# Editing an antibody against Cas2

The target is the CRISPR-associated endoribonuclease Cas2.

Target sequence: MIDLLVCYDVKTETEAGRRRLRRVAKICVAHGQRVQNSVFEVGVTDVQLLQLREKLLNAMDVTEDSIRIYRLRQPREKFVEAHGVDKYMDFSEPLIL

Starting antibody Fv, numbered sequentially along each chain: VH: EVQLVQSGAEVKKPGESLKISCKGSGYSITDDWFGWVRQMPGKGLEWMGIIDLDVGLTRYSPSFQGQVTISADKSITTAYLQWSSLKASDTAMYYCARDEETEDDYDTWLWGQGTLVTVSS VL: DIVMTQTPLSSPVTLGQPASISCRSSQSLYYPKLGNELSWLQQRPGQPPRLLIYEGSKRYSGVPDRFSGSGAGTDFTLKISRVEAEDVGVYYCMQTYQHPLTFGGGTKVEIK

This is the structural model for those sequences.
């Protein structure tokens, strides 16, 4: 399993842009855990990563939008720090043990 | 246009295995998500999990993780729900749901007719 | 998981009178620029659920205009302006903000 951080910035100045945002957000919501408004943590196999990337690329407009996919070091709990109000963090864990 | 047809009702004994199906019909959709929902007799609706037919990635609700297997066959647009060993407490109506995608609609889940599973000795 | 709390549990109404159903979520369902990720479902006796309202207030195709959804964030309302005999059933709110998707406990609408 590969842990990813997926971040996106979709331009929504037009209705077409709002439709792209819906599709990108839906792909991320279905596959990952939201940690910020447009930031998701996703766990995938190598094959699933390729397919997820293809879905995101098909949903975006490369001339207007930006999507970044970072591979996180495992275990995620050890290498992620969260500070302040975190209304999106709903791990089945205490962060520190 | 978009329709979901679930497999027929099942009467089973505790300990038996079972695999039920949900077939989508209509035009092919690039993003194809199926969900399974349990409704125990006289109770409300419970989301069991979702599968992305394109990626094959599943996500289970915590109470169903390890209790059932969700799978799919993209070539026939079919999702499956499977138990390796049924319990009497698995007696329920099981609905599949498919996310209809249109230009103007978002998160418009459409529902199958249901599959009644009865588990009794 | 997002907890959805639905009231009332039962709503007996006189035919032709309005009904109002409330749903509250344990956290905001608002997604910036896209809106509120809440749906309302109708389950008639012996039938599967059917979608009535999505995105908090949008009426699904073929749903009569006597059904309306309102609210934002954590508080949502489904209204039936004039209840007809065919409206008998159980109504559920459903959040689509994050997985697992979750439902309210249901509200039974019946004619008295």
């Amino acid at each position: 399993m590969i842990d990813l951080l997926v971040c996106y910035d979709v331009k929504t100045e037009t209705e077409a842009g709002r439709r792209r945002l819906r599709r990108v957000a839906k792909i991320c919501v279905a596959h990952g855990q939201r940690v910020q408004n447009s930031v998701f943590e996703v766990g995938v196999t190598d094959v699933q990563l390729l397919q997820l990337r293809e879905k995101l690329l098909n949903a975006m407009d490369v001339t207007e939008d930006s999507i970044r996919i970072y591979r996180l070091r495992q275990p995620r709990e050890k290498f992620v720090e969260a500070h302040g109000v975190d209304k999106y963090m709903d791990f089945s864990e205490p962060l520190i043990l | 246009e978009v329709q979901l047809v679930q497999s027929g009702a099942e009467v089973k004994k505790p300990g038996e295995s079972l695999k039920i199906s949900c077939k989508g019909s209509g035009y092919s959709i690039t993003d194809d998500w199926f969900g399974w929902v349990r409704q125990m007799p006289g109770k409300g609706l419970e989301w069991m999990g979702i599968i992305d037919l394109d990626v094959g990635l599943t996500r289970y609700s915590p109470s169903f993780q390890g209790q059932v297997t969700i799978s799919a066959d993209k070539s026939i647009t079919t999702a499956y729900l499977q138990w390796s060993s049924l319990k009497a407490s698995d007696t329920a109506m099981y609905y599949c749901a498919r996310d209809e995608e249109t230009e103007d609609d978002y998160d418009t889940w459409l529902w199958g007719q249901g599959t009644l599973v009865t588990v009794s000795s | 998981d997002i907890v959805m709390t639905q009231t009332p549990l039962s709503s007996p109404v006189t035919l032709g009178q309005p009904a109002s159903i409330s749903c509250r979520s344990s956290q905001s369902l608002y997604y910036p620029k896209l809106g509120n990720e809440l749906s309302w479902l109708q389950q008639r006796p012996g039938q599967p659920p059917r979608l009535l309202i999505y995105e908090g207030s949008k009426r699904y195709s073929g749903v009569p205009d006597r059904f309306s959804g309102s609210g934002a964030g954590t508080d949502f309302t489904l209204k039936i302006s004039r209840v007809e005999a065919e409206d008998v059933g159980v109504y559920y709110c459903m959040q689509t903000y994050q997985h697992p998707l979750t439902f309210g406990g249901g509200t039974k609408v019946e004619i008295k």

Every structure and binding outcome here comes from a computed prediction, and none has been measured.

## The light-chain loops and heavy-chain CDR3

Mutant 1 is light-chain P32→T/Q98→S. P32 rests against target N37, while Q98 only grazes target V29 and Q33. What do these edits do to predicted affinity?

Prediction: They reduce it, so the starting design remains the baseline. T32 merely brushes target L21 and N37, and S98 hardly reaches target R34. Losing proline's packing and rigidity may matter, but the two edits cannot be separated.

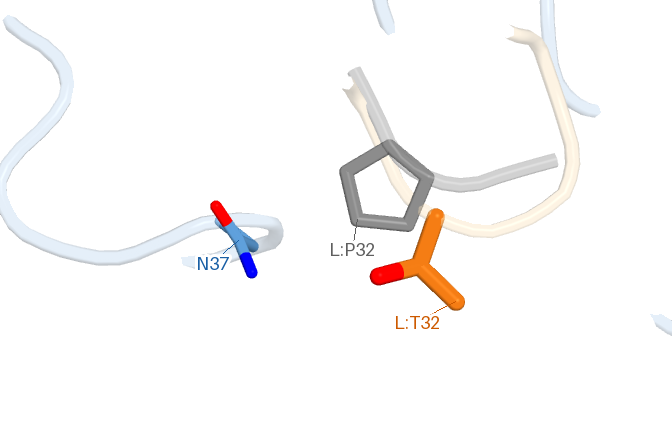
Light-chain P32→T beside target N37, with the old side chain gray, the new one orange and the target blue. Only one of the repeated predictions is pictured each time, with dashes for its possible hydrogen bonds; the text goes by what most predictions agree on, which may be fewer bonds.

Mutant 2 is heavy-chain D99→N/light-chain L34→Y. D99 forms a salt bridge with target K26, and L34 lies against target L21 and R22. Is the binder improved?

Prediction: It appears not; modelled binding worsens, and the baseline stays. N99 hydrogen-bonds to target K26, and Y34 keeps leucine's partners. Trading a charge pair for a neutral hydrogen bond is a plausible cost, though the bulkier tyrosine could also contribute.

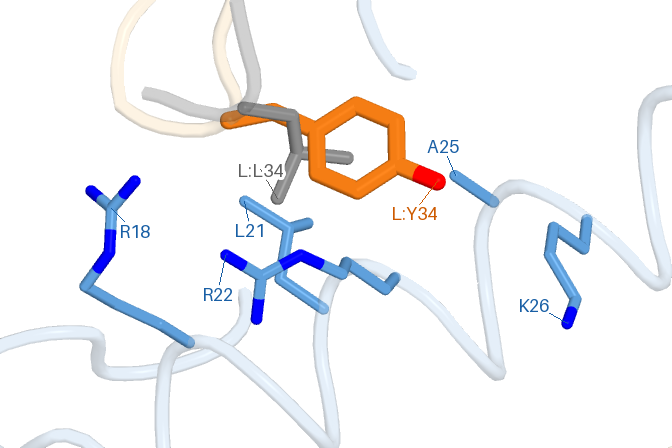
Light-chain L34→Y among target R18, L21, R22, A25 and K26.

## Around target K55 and H31

Mutant 3 is heavy-chain D31→W/D54→E. Both aspartates form salt bridges with target K55, and D54 also has a backbone hydrogen bond with target Q51. Is this mutant a poorer binder than the baseline?

Prediction: No, it is computed to be about equivalent, and the baseline is unchanged. W31 finds no stable partner. E54 keeps the backbone bond and leans on target K55, while light-chain Y97 gains a hydrogen bond to target Y88. The two salt bridges may be dispensable here, or the new contacts may offset their loss.

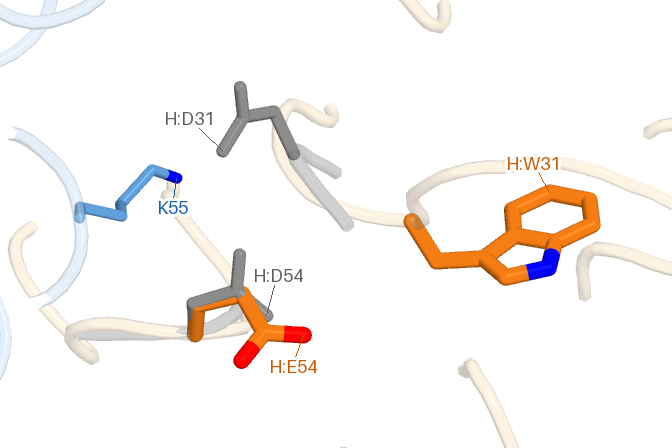
Heavy-chain D31→W/D54→E near target K55, with the old binder laid onto the new pose.

Mutant 4 is heavy-chain R59→Y/light-chain E55→L. R59 hydrogen-bonds to the backbone of target V29 and G32 and rests on target H31; E55 just reaches target R22. True or false: these edits change predicted binding very little.

Prediction: False; modelled binding deteriorates, and neither edit is kept. The mutant cannot be placed reliably, so its contacts are unknown. Tyrosine probably cannot reproduce arginine's hydrogen bonding, although removing an acid near a basic target residue may also count.

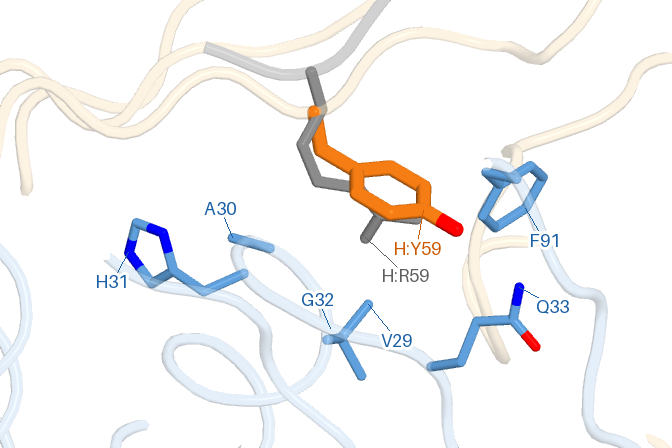
Heavy-chain R59→Y beside target V29, A30, H31, G32, Q33 and F91.

Mutant 5 is heavy-chain D52→H/light-chain H99→M. D52 hydrogen-bonds to target H31 and pairs with the charge of target K55, while H99 sits against target V29. If we make these edits, do we lose affinity?

Prediction: Yes, expected affinity falls, and the baseline stands. No dependable structure emerges. Histidine is larger than aspartate and lacks its negative charge, which could disrupt both links from position 52, but the methionine's share is unknown.

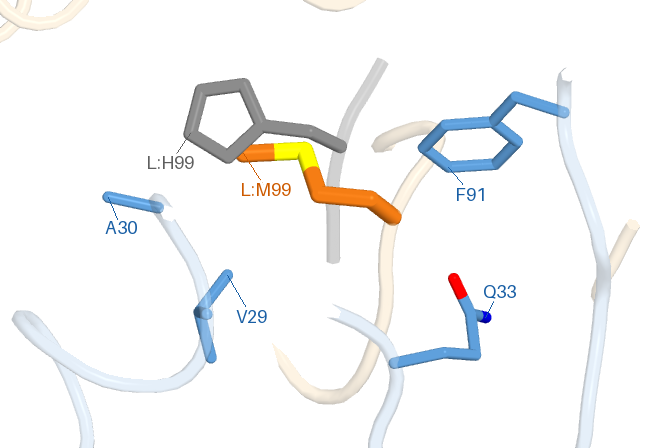
Light-chain H99→M near target V29, A30, Q33 and F91.

Mutant 6 is heavy-chain L57→E/E101→Y. L57 contacts target H31 and Q48, and E101 forms a salt bridge with target R23. What does this pair do to affinity?

Prediction: It reduces computed affinity and is dropped. The modelled arrangement is too uncertain to show why. Placing a charge at a packing position and removing one that faces arginine are both possible costs.

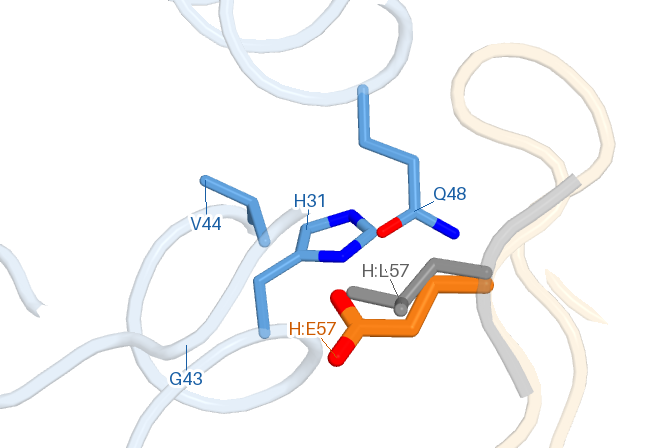
Heavy-chain L57→E near target H31, G43, V44 and Q48.

## Heavy-chain CDR1 and the target helices

Mutant 7 is heavy-chain W33→F. The tryptophan lies across target K26, I27 and A30. Is the binder improved by this edit?

Prediction: It appears so, with a large gain in predicted binding, and this mutant becomes the baseline. F33 keeps those partners and adds target H31 and K55. Heavy-chain G56 gains a backbone hydrogen bond with target Q48, although light-chain Y31 loses its bond to the backbone of target N37. The smaller ring probably lets the heavy chain settle more closely against the helices.

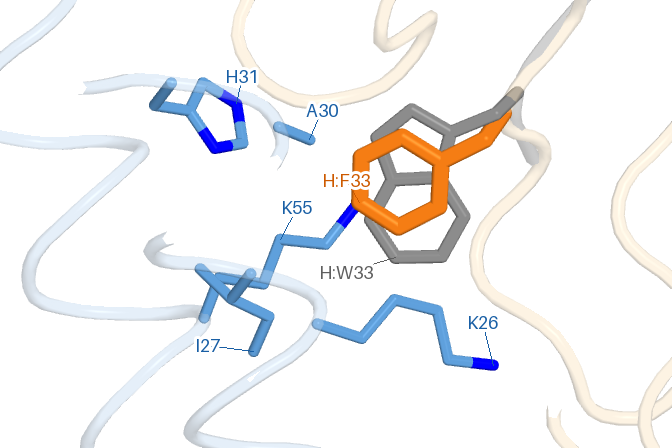
Heavy-chain W33→F among target K26, I27, A30, H31 and K55.

Mutant 8 is heavy-chain D31→E/L57→A. In the new baseline, D31 only skims target K55, while L57 still rests on target H31 and Q48. Is this mutant a poorer binder than the baseline?

Prediction: No, it is a better binder in the model, and both edits are carried forward. E31 lies against target I27 and K55 and forms a salt bridge with the lysine, while A57 largely withdraws from leucine's partners. Heavy-chain D54 also gains packing against target K55. Glutamate's extra carbon may supply useful reach, though neither edit can be credited alone.

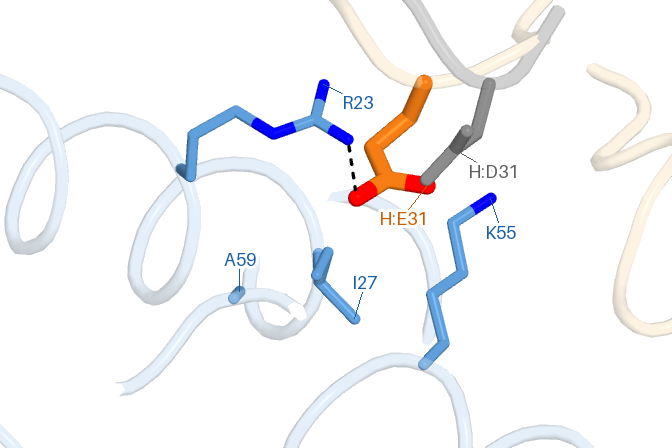
Heavy-chain D31→E near target R23, I27, K55 and A59.

## The light chain at target L21 and R22

Mutant 9 is light-chain L34→I/Y97→F. L34 touches target L21 and R22; Y97 lies along target R34 and shares a backbone hydrogen bond with it. True or false: compared with the baseline, binding changes very little.

Prediction: True, as modelled, so the baseline stays. I34 and F97 preserve the packing. The backbone bond at position 97 goes, as do light-chain K33's backbone bond with target R18 and light-chain E55's salt bridge with target R22. Similar shapes seem to be enough here.

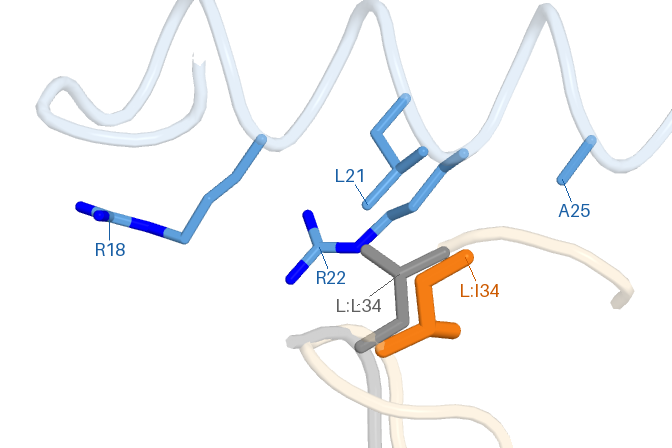
Light-chain L34→I beside target R18, L21, R22 and A25.

Mutant 10 is light-chain L34→I alone, again replacing the leucine that meets target L21 and R22. If we make this edit, do we lose affinity?

Prediction: No, predicted affinity is kept, and so is the baseline. I34 touches the same residues. The links from light-chain K33 and E55 disappear again, which ties their loss to isoleucine and suggests that they contribute little.

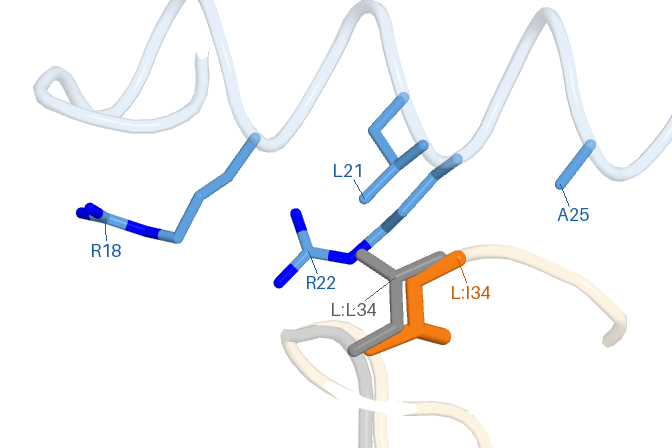
Light-chain L34→I as a single edit, with target R18, L21, R22 and A25.

Mutant 11 is light-chain L34→Q/E55→D. L34 rests on target L21 and R22, and E55 forms a salt bridge with that same arginine. What happens to affinity?

Prediction: The edits leave expected affinity about where it was, and neither is adopted. Q34 gives up target L21 but contacts target R22 and makes a backbone hydrogen bond with it. D55 keeps the salt bridge. Position 34 apparently need not be hydrophobic, at least in this pairing.

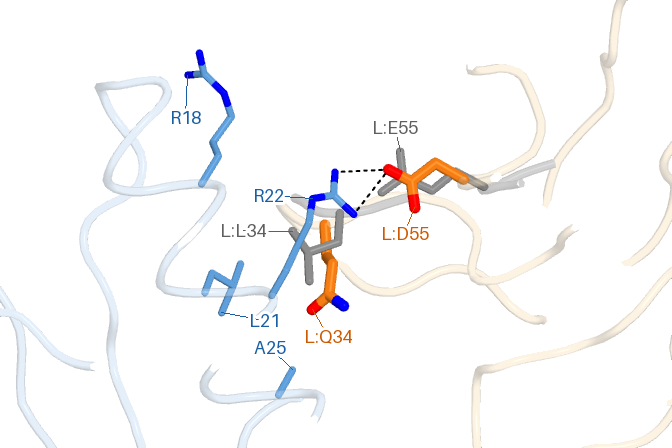
Light-chain L34→Q/E55→D near target R18, L21, R22 and A25.

Mutant 12 is heavy-chain E31→D/light-chain L34→D. E31 touches target I27 and forms a salt bridge with target K55; L34 covers target L21 and R22. Do these edits improve the binder?

Prediction: It appears not; computed binding worsens, and the baseline holds. D31 has no lasting target contact. D34 gains a salt bridge with target R22 but leaves target L21. The shorter heavy-chain acid may fall short of its partners, and a charge beside a target leucine may be costly. Either way, a new salt bridge does not guarantee a gain.

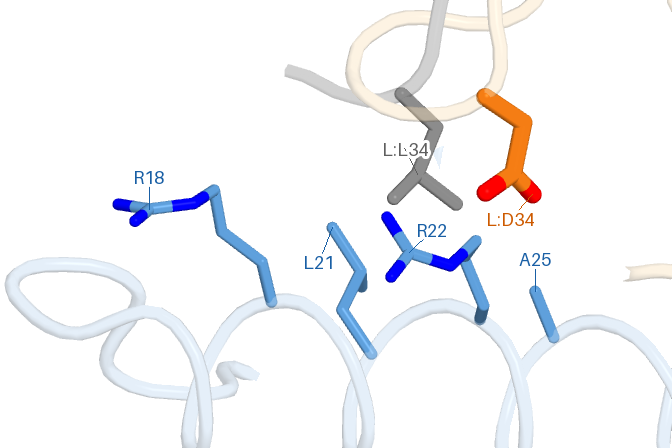
Light-chain L34→D among target R18, L21, R22 and A25.

## Heavy-chain CDR2 at target H31

Mutant 13 is heavy-chain A57→F. The alanine makes only glancing contact with target H31 and Q48. Is this mutant a poorer binder than the baseline?

Prediction: No, it is expected to bind about equally well, and alanine stays. F57 settles against target H31, as does heavy-chain F33, while heavy-chain R59 loses that contact. The ring may simply redistribute packing around the histidine.

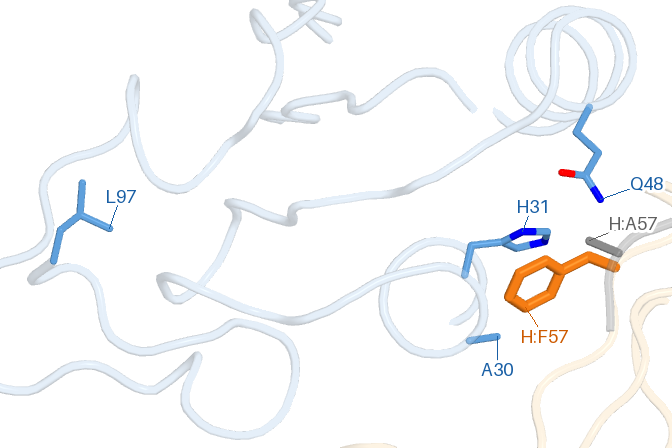
Heavy-chain A57→F near target A30, H31, Q48 and L97.

Mutant 14 is heavy-chain D52→W/light-chain Q98→Y. D52 nestles against target H31 and K55, with a hydrogen bond to the first and a salt bridge to the second. Q98 scarcely meets target V29. True or false: these edits change binding very little.

Prediction: False; predicted binding deteriorates sharply, and the baseline is retained. There is no trustworthy structure to inspect. Tryptophan probably crowds a site suited to a small acid. That reading fits mutant 5, although both mutants carry a second edit.

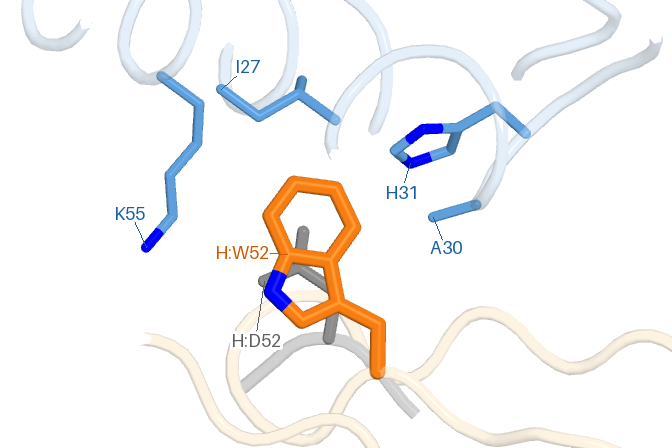
Heavy-chain D52→W among target I27, A30, H31 and K55.

## The light chain at target R34

Mutant 15 is light-chain Y31→R/Y97→R. Y31 hydrogen-bonds to target Y8 and also touches target A25 and N37. Y97 meets target R34 through packing and a backbone hydrogen bond. If we make these edits, do we lose affinity?

Prediction: Yes, modelled affinity falls, and the edits are discarded. Both arginines lie against target R34, bringing positive charges together. R97 keeps the backbone bond and adds a hydrogen bond to target N37, but repulsion and the loss of Y31's contacts probably outweigh that.

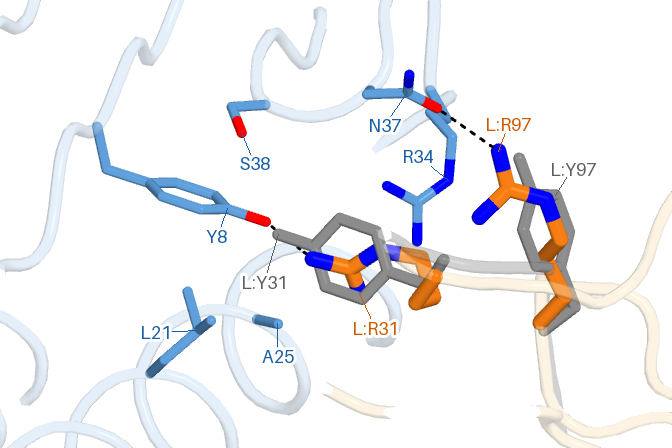
Light-chain Y31→R/Y97→R with target Y8, L21, A25, R34, N37 and S38.

## The whole interface

The best design is mutant 8, which carries heavy-chain D31→E/W33→F/L57→A. It is predicted to bind far better than the start, with a confidently modelled interface.

Final sequence: VH: EVQLVQSGAEVKKPGESLKISCKGSGYSITEDFFGWVRQMPGKGLEWMGIIDLDVGATRYSPSFQGQVTISADKSITTAYLQWSSLKASDTAMYYCARDEETEDDYDTWLWGQGTLVTVSS VL: DIVMTQTPLSSPVTLGQPASISCRSSQSLYYPKLGNELSWLQQRPGQPPRLLIYEGSKRYSGVPDRFSGSGAGTDFTLKISRVEAEDVGVYYCMQTYQHPLTFGGGTKVEIK

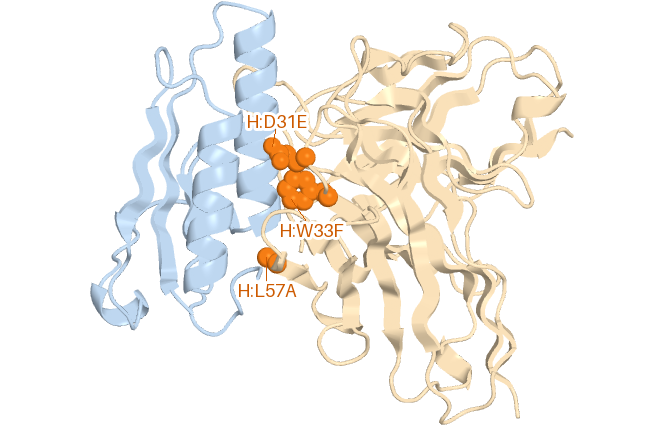
The final complex, with the target pale blue, the binder pale orange and the side chains that differ from the start as orange spheres.

The predictions most clearly favor phenylalanine over tryptophan at heavy-chain position 33, against target K26, I27, A30 and K55. Evidence from paired edits also favors acids facing the target's basic residues: on the heavy chain, glutamate at 31 and aspartate at 52 for target K55, aspartate at 99 for target K26, and glutamate at 101 for target R19. Heavy-chain R59, beside target H31, also appears worth keeping.

On the light chain, the predictions favor tyrosine at 31 near target Y8, proline at 32 by target N37, and an aromatic ring at 97 against target R34. Light-chain position 34 accepts leucine, isoleucine or glutamine, and heavy-chain position 57 accepts alanine or phenylalanine.

The predictions argue against bulky replacements for heavy-chain D52, removing the heavy-chain acids at 99 and 101, and placing positive charge beside target R34. Aspartate or tyrosine at light-chain 34 and glutamate at heavy-chain 57 also call for caution, though all of these warnings rest on mutants with two edits.